Engineer: This site mixes greasy tryptophan and methionine side chains with charges of both signs, so a binder has to cover nonpolar surface without leaving buried polar groups unpaired. The target is a Bet v I/Major latex protein domain-containing protein from rosids, and the design is a helical minibinder of 76 residues.

The target sequence is MGDLYRKLETDVVIEAPAWKFHEMLHRNPHHLSNIAADKVQSCELHEGEWGKVGSIIFWNYVHDGKACVAKDVIEAVDEENNSFTWKVIEGDLLDHYKNFRVTIQSIPKDKGSVIHYTLNYEKLHEDIEDSHTLLDLCVSISKAIDAHLMKEKN

The starting binder is MTERERRARIATGEGEKLLRRFKRRLAAARTKAERLRVRTEFFDEISRLFDRHGLAGSPEELALLEEAQEVYEAAN

Analyst: Every structure and every change in binding here is a prediction, with no measurement behind it. Each candidate is compared with the template, meaning the best design so far.

Engineer: What happens with S47A in the binder's helix 2 and L62F in helix 3?

Analyst: The candidate is predicted to bind more tightly and becomes the template. Ser47 only grazes the target's Arg27, whereas Ala47 rests against it. Leu62 hardly reaches target Glu152, but Phe62 lies across target Lys20, Glu23 and Met24. The ring plausibly covers the methionine and the carbon stems of the charged residues, though either mutation could supply the gain.

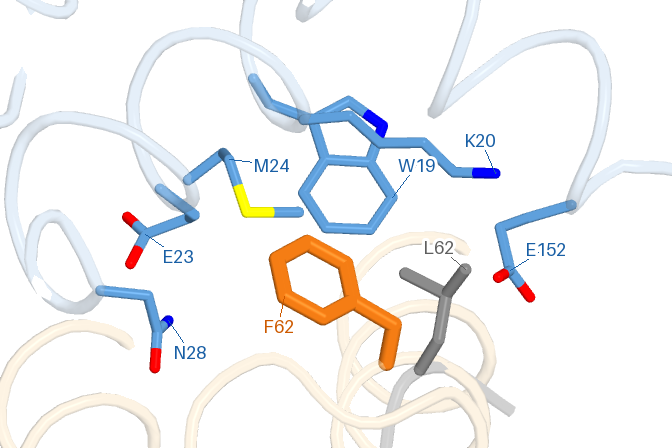
L62F is shown with the old side chain gray, the new one orange, and target Trp19, Lys20, Glu23, Met24, Asn28 and Glu152 blue. Throughout, dashed lines are the polar contacts of just the one model drawn; only those that persist from model to model count as bonds in the text.

Engineer: What about L26M in helix 1 with H53N in helix 2?

Analyst: Predicted affinity rises, and both mutations are carried forward. Neither position holds a steady contact with the target, before or after. Elsewhere, binder Phe43 meets target Arg27, while the binder's Ala56 backbone and Glu61 gain hydrogen bonds to target His31 and Asn28, respectively. The effect may be an indirect adjustment of the fit.

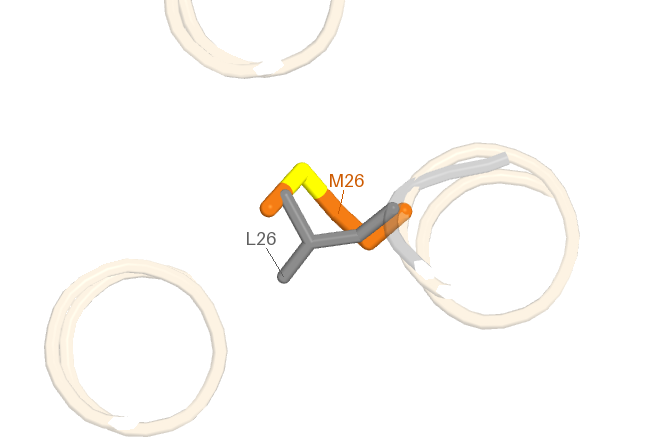
L26M is shown with no target residue close enough to draw.

Engineer: And R20A in helix 1 with E70D in helix 3?

Analyst: Predicted binding is essentially unchanged, so the template stays. Neither the old nor the new side chains engage the target.

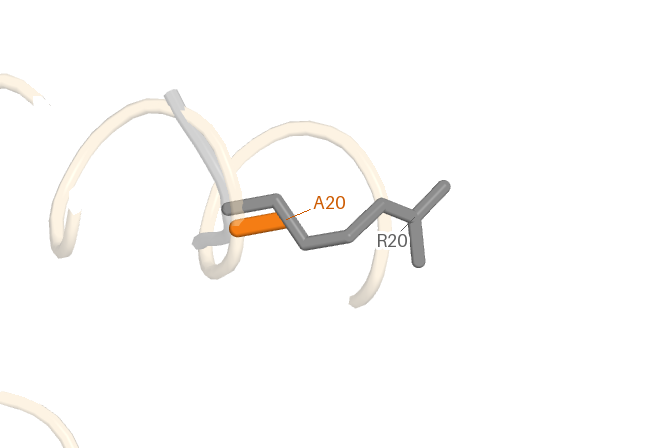
R20A is shown with no target residue nearby.

Engineer: How do L36F in helix 2 and E66L in helix 3 fare?

Analyst: They are predicted to diminish binding and are dropped. Phe36 sits against target Glu79 and Glu80, as Leu36 does. Leu66 keeps Glu66's contact with target Trp19 but cannot form its salt bridge to target Lys20. That loss may explain the result, although the mutations are not separated and binder Asp51 also loses a hydrogen bond to target His30.

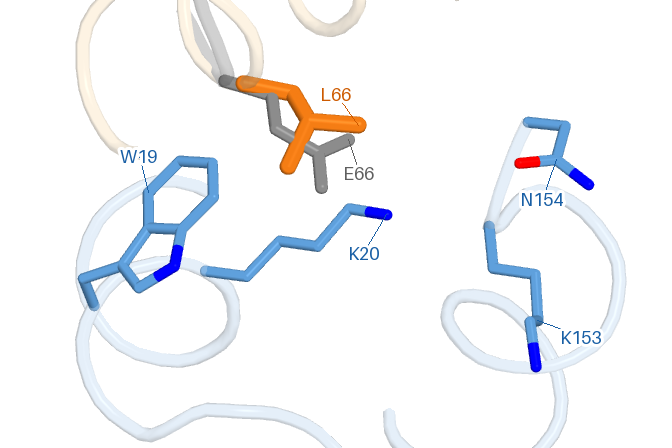
E66L is shown with target Trp19, Lys20, Lys153 and Asn154.

Engineer: Suppose F43Y in helix 2 accompanies G57M in the loop that follows it.

Analyst: That candidate is predicted to bind far more weakly. Tyr43 retains Phe43's contacts with target Trp19 and Glu23 but loses Arg27. Gly57's backbone hydrogen bond to target Asn28 gives way to Met57 lying against target Met24, Asn28 and His31. A side chain here may displace the loop, though the tyrosine's added hydroxyl could also be costly.

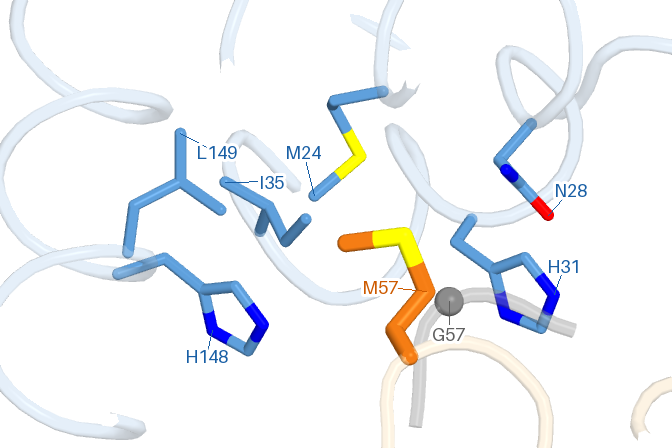
G57M is shown with target residues including Met24, Asn28 and His31.

Engineer: What does E70D do alone?

Analyst: Predicted affinity holds about level. This helix 3 acid becomes shorter but keeps its charge, and neither version has a lasting target contact.

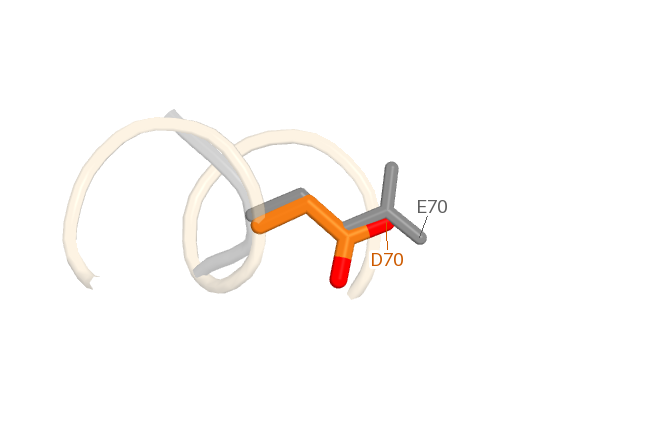
E70D is shown with no target residue in drawing range.

Engineer: And R20A alone?

Analyst: Predicted binding again stays about the same, and the template stands. Binder Arg20 has no steady partner on the target, so alanine apparently gives up nothing the interface uses.

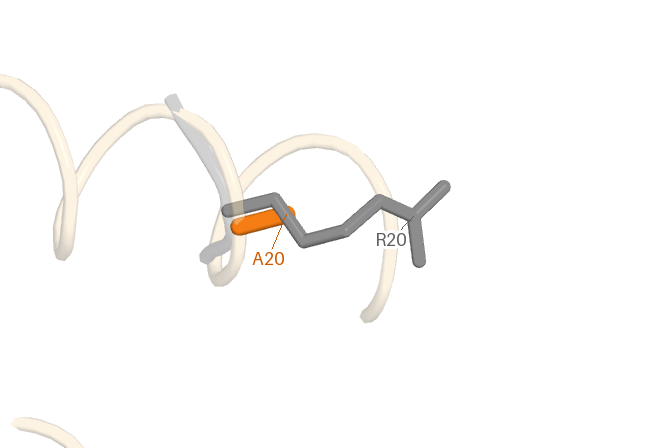
R20A is shown without any neighboring target residue.

Engineer: What comes of D44W in helix 2 with A56T in the loop?

Analyst: Predicted affinity falls sharply. Asp44 forms salt bridges with target Arg27 and Lys52, whereas Trp44 merely leans on those residues and Gly51. Thr56 preserves Ala56's contact with target His30 and backbone hydrogen bond to His31. The missing negative charge is therefore the likelier cause, though it is not isolated.

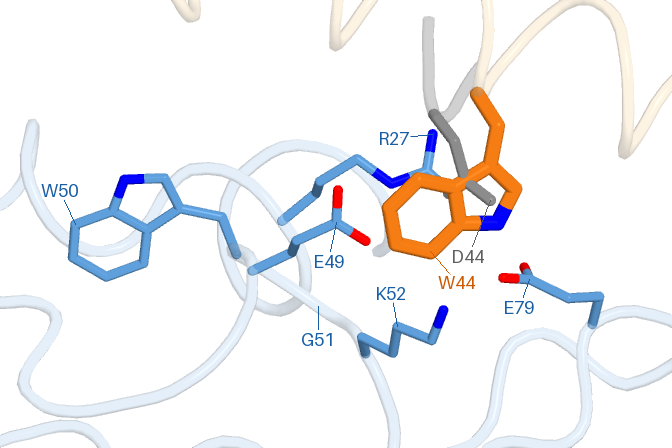
D44W is shown with target residues including Arg27, Gly51 and Lys52.

Engineer: How about D44G with G57Y?

Analyst: The pair is predicted to diminish binding greatly. Gly44 loses touch with the target, giving up the Arg27 and Lys52 salt bridges, and binder Arg48 loses its bridge to target Glu49. Tyr57 presses against target Asn28 and His31 without glycine's backbone hydrogen bond. Added bulk seems a poor exchange for these polar pairings.

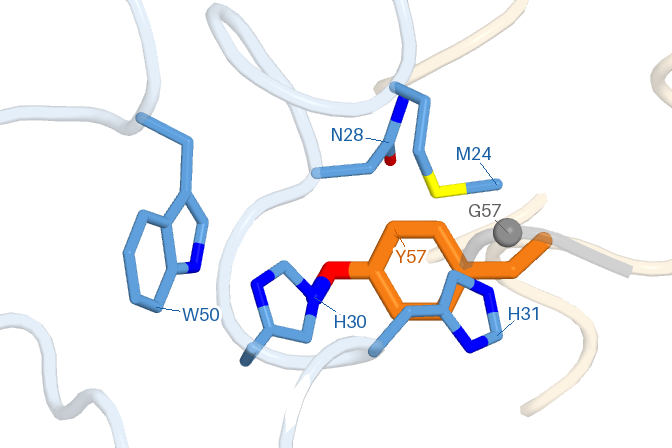
G57Y is shown with target Met24, Asn28, His30, His31 and Trp50.

Engineer: What do R48A in helix 2 and Q69N in helix 3 give?

Analyst: This candidate is predicted to bind more weakly. Ala48 has no steady target contact, so the salt bridge to target Glu49 disappears. Asn69 still touches target Trp19, as Gln69 does. The lost ion pair is a reasonable suspect, but the shorter amide may also fit less well.

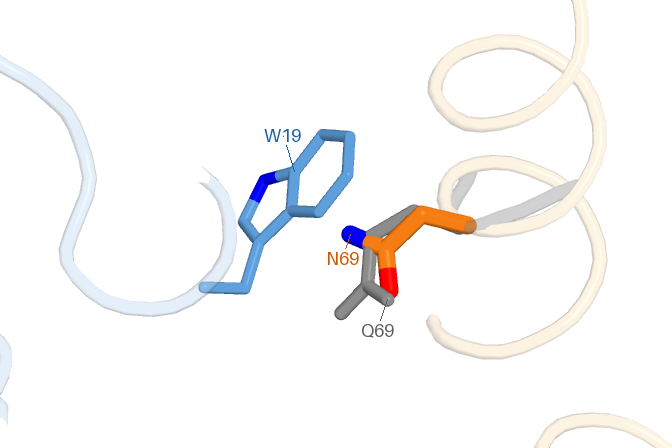
Q69N is shown beside target Trp19.

Engineer: And D51N in helix 2 with Q69V?

Analyst: Predicted affinity falls. Asp51 hydrogen-bonds to target His30 and Trp50, while Asn51 keeps only the His30 bond. Val69 stays against target Trp19. Replacing a carboxylate oxygen with an amide nitrogen removes an acceptor, which could explain losing Trp50, though valine may share responsibility for the decline.

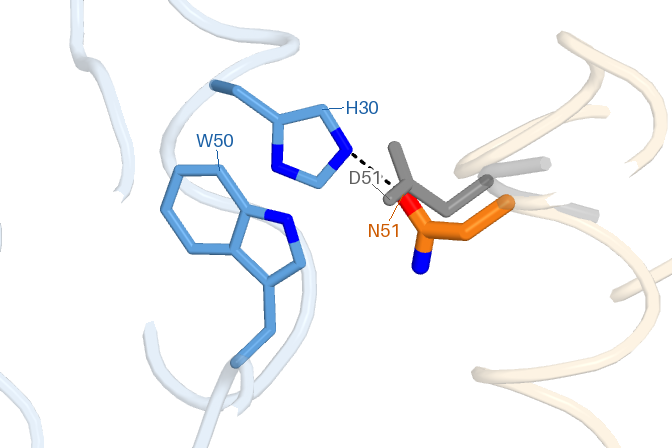
D51N is shown with target His30 and Trp50.

Engineer: What happens with G57N and, in helix 3, L65Y?

Analyst: The binder is predicted to bind much more weakly. Asn57 contacts target Met24, Asn28 and His31 and makes a hydrogen bond to Asn28 in place of glycine's backbone bond. Tyr65 meets target Trp19, like Leu65. Even a polar side chain may crowd the loop, although the bulkier tyrosine could contribute.

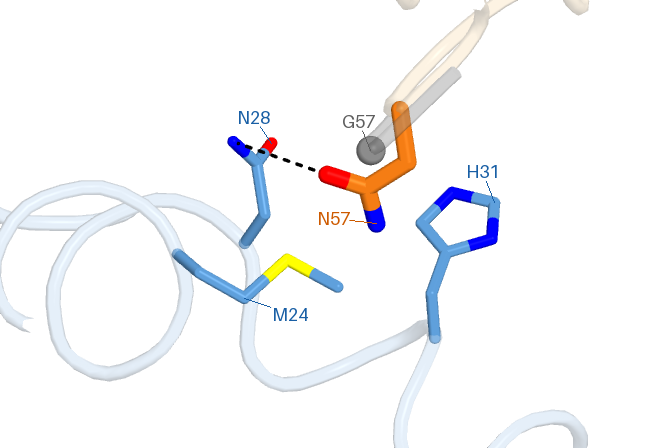
G57N is shown with target Met24, Asn28 and His31.

Engineer: What about E61G, in helix 3?

Analyst: It is predicted to boost binding and joins the template. Glu61's hydrogen bond to target Asn28 disappears, and Gly61 makes no steady contact. Binder Leu65 gains target Glu23, while binder Phe43 loses target Arg27. Binder Arg39 also no longer sits near the like-charged Arg27, but that happens in losing candidates too. The contacts do not clearly explain this gain.

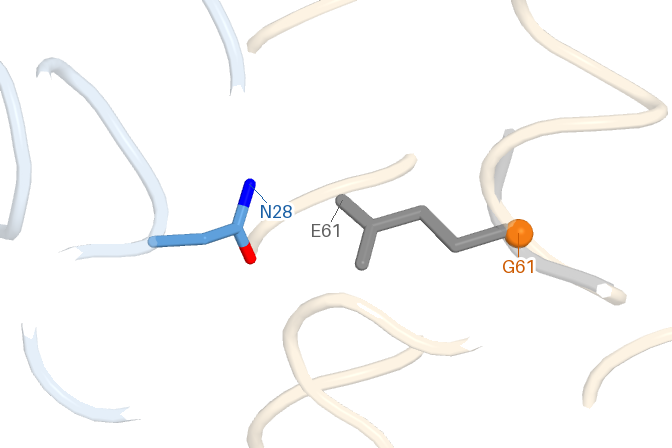
E61G is shown beside target Asn28.

Engineer: How does A47D fare on that template?

Analyst: It is predicted to diminish binding, so alanine stays. Asp47 keeps the contact with target Arg27 and adds a salt bridge to it, plus a hydrogen bond to target Asn28. However, it lies near the target's negative Glu23, and binder Gly57 loses its backbone bond to Asn28. Repulsion, the cost of shedding water and the disturbed loop may outweigh the new bonds.

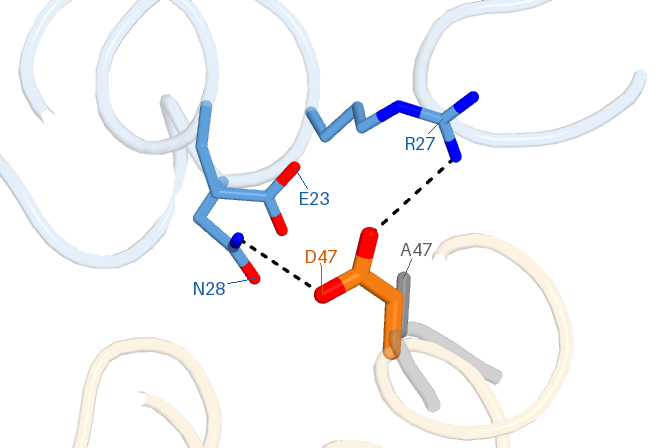
A47D is shown with target Glu23, Arg27 and Asn28.

Engineer: And D44P with R48Y, both in helix 2?

Analyst: Predicted affinity falls steeply. Pro44 touches target Arg27 but forfeits the salt bridges to it and Lys52. Tyr48 has no steady contact, ending both Arg48's bridge to target Glu49 and its unfavorable proximity to Lys52. The lost ion pairs probably matter, and proline may also distort the helix.

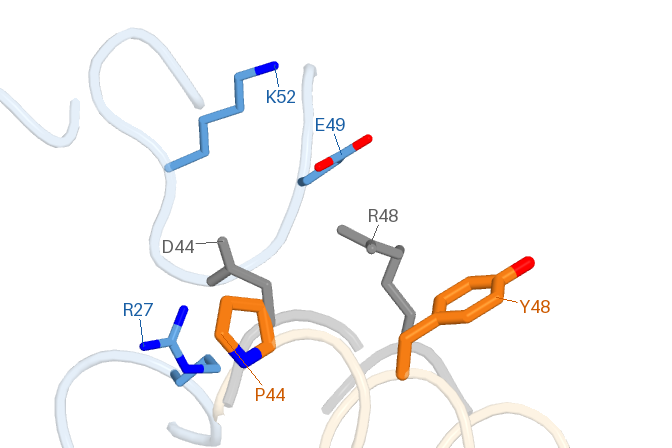
D44P and R48Y are shown with target Arg27, Glu49 and Lys52.

Engineer: What do G57L and Q69H do?

Analyst: Together they are predicted to diminish binding severely. In this template, Gly57's backbone hydrogen-bonds to target Asn28 and His31. Leu57 trades those bonds for packing against the same residues and Met24, while His69 maintains the contact with target Trp19. This again suggests a loop with little room, without isolating the cause.

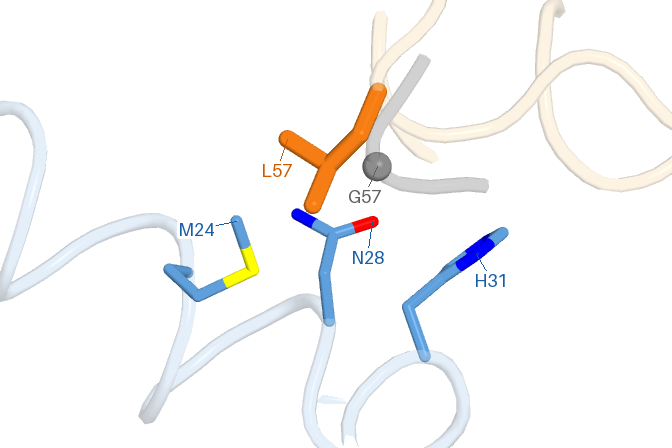
G57L is shown with target Met24, Asn28 and His31.

Engineer: Which design comes out best overall?

Analyst: The one carrying L26M, S47A, H53N, E61G and L62F. It is predicted to bind far more tightly than the starting binder, and its interface is modelled with confidence.

Its sequence is MTERERRARIATGEGEKLLRRFKRRMAAARTKAERLRVRTEFFDEIARLFDRNGLAGSPEGFALLEEAQEVYEAAN

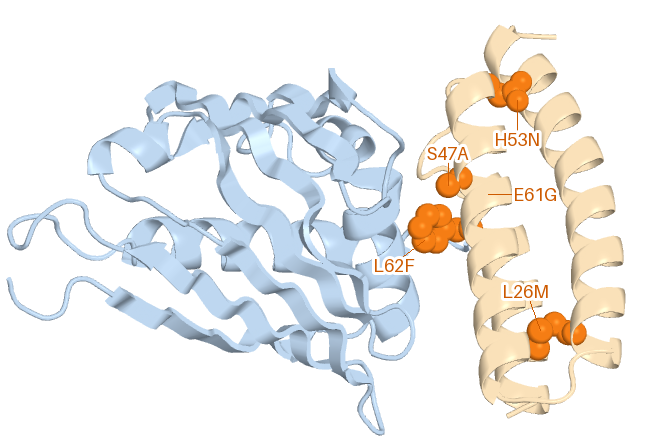
The whole final complex is shown with the target pale blue, the binder pale orange and the side chains that differ from the start as orange spheres.

Engineer: So what does this target want from a binder?

Analyst: The predictions favor nonpolar cover over the target helix bearing Trp19, Glu23 and Met24, supplied by binder Phe43, Phe62 and Leu65, with Gln69 alongside Trp19. Around that patch they favor matched polar partners: binder Asp44 for target Arg27 and Lys52, Arg48 for target Glu49, Glu66 for target Lys20, and Asp51 for target His30 and Trp50. Small residues are preferred at binder positions 47, 57 and 61: alanine over aspartate at 47, glycine at 57, where the backbone makes the bonds, and glycine over glutamate at 61.

They argue most strongly against removing the acid at 44 or adding a side chain at 57. Every such candidate has a large predicted loss, although each also carries another mutation. They also caution against valuing polar contacts for their own sake, since predicted affinity falls when A47D adds a salt bridge and rises when E61G removes a hydrogen bond.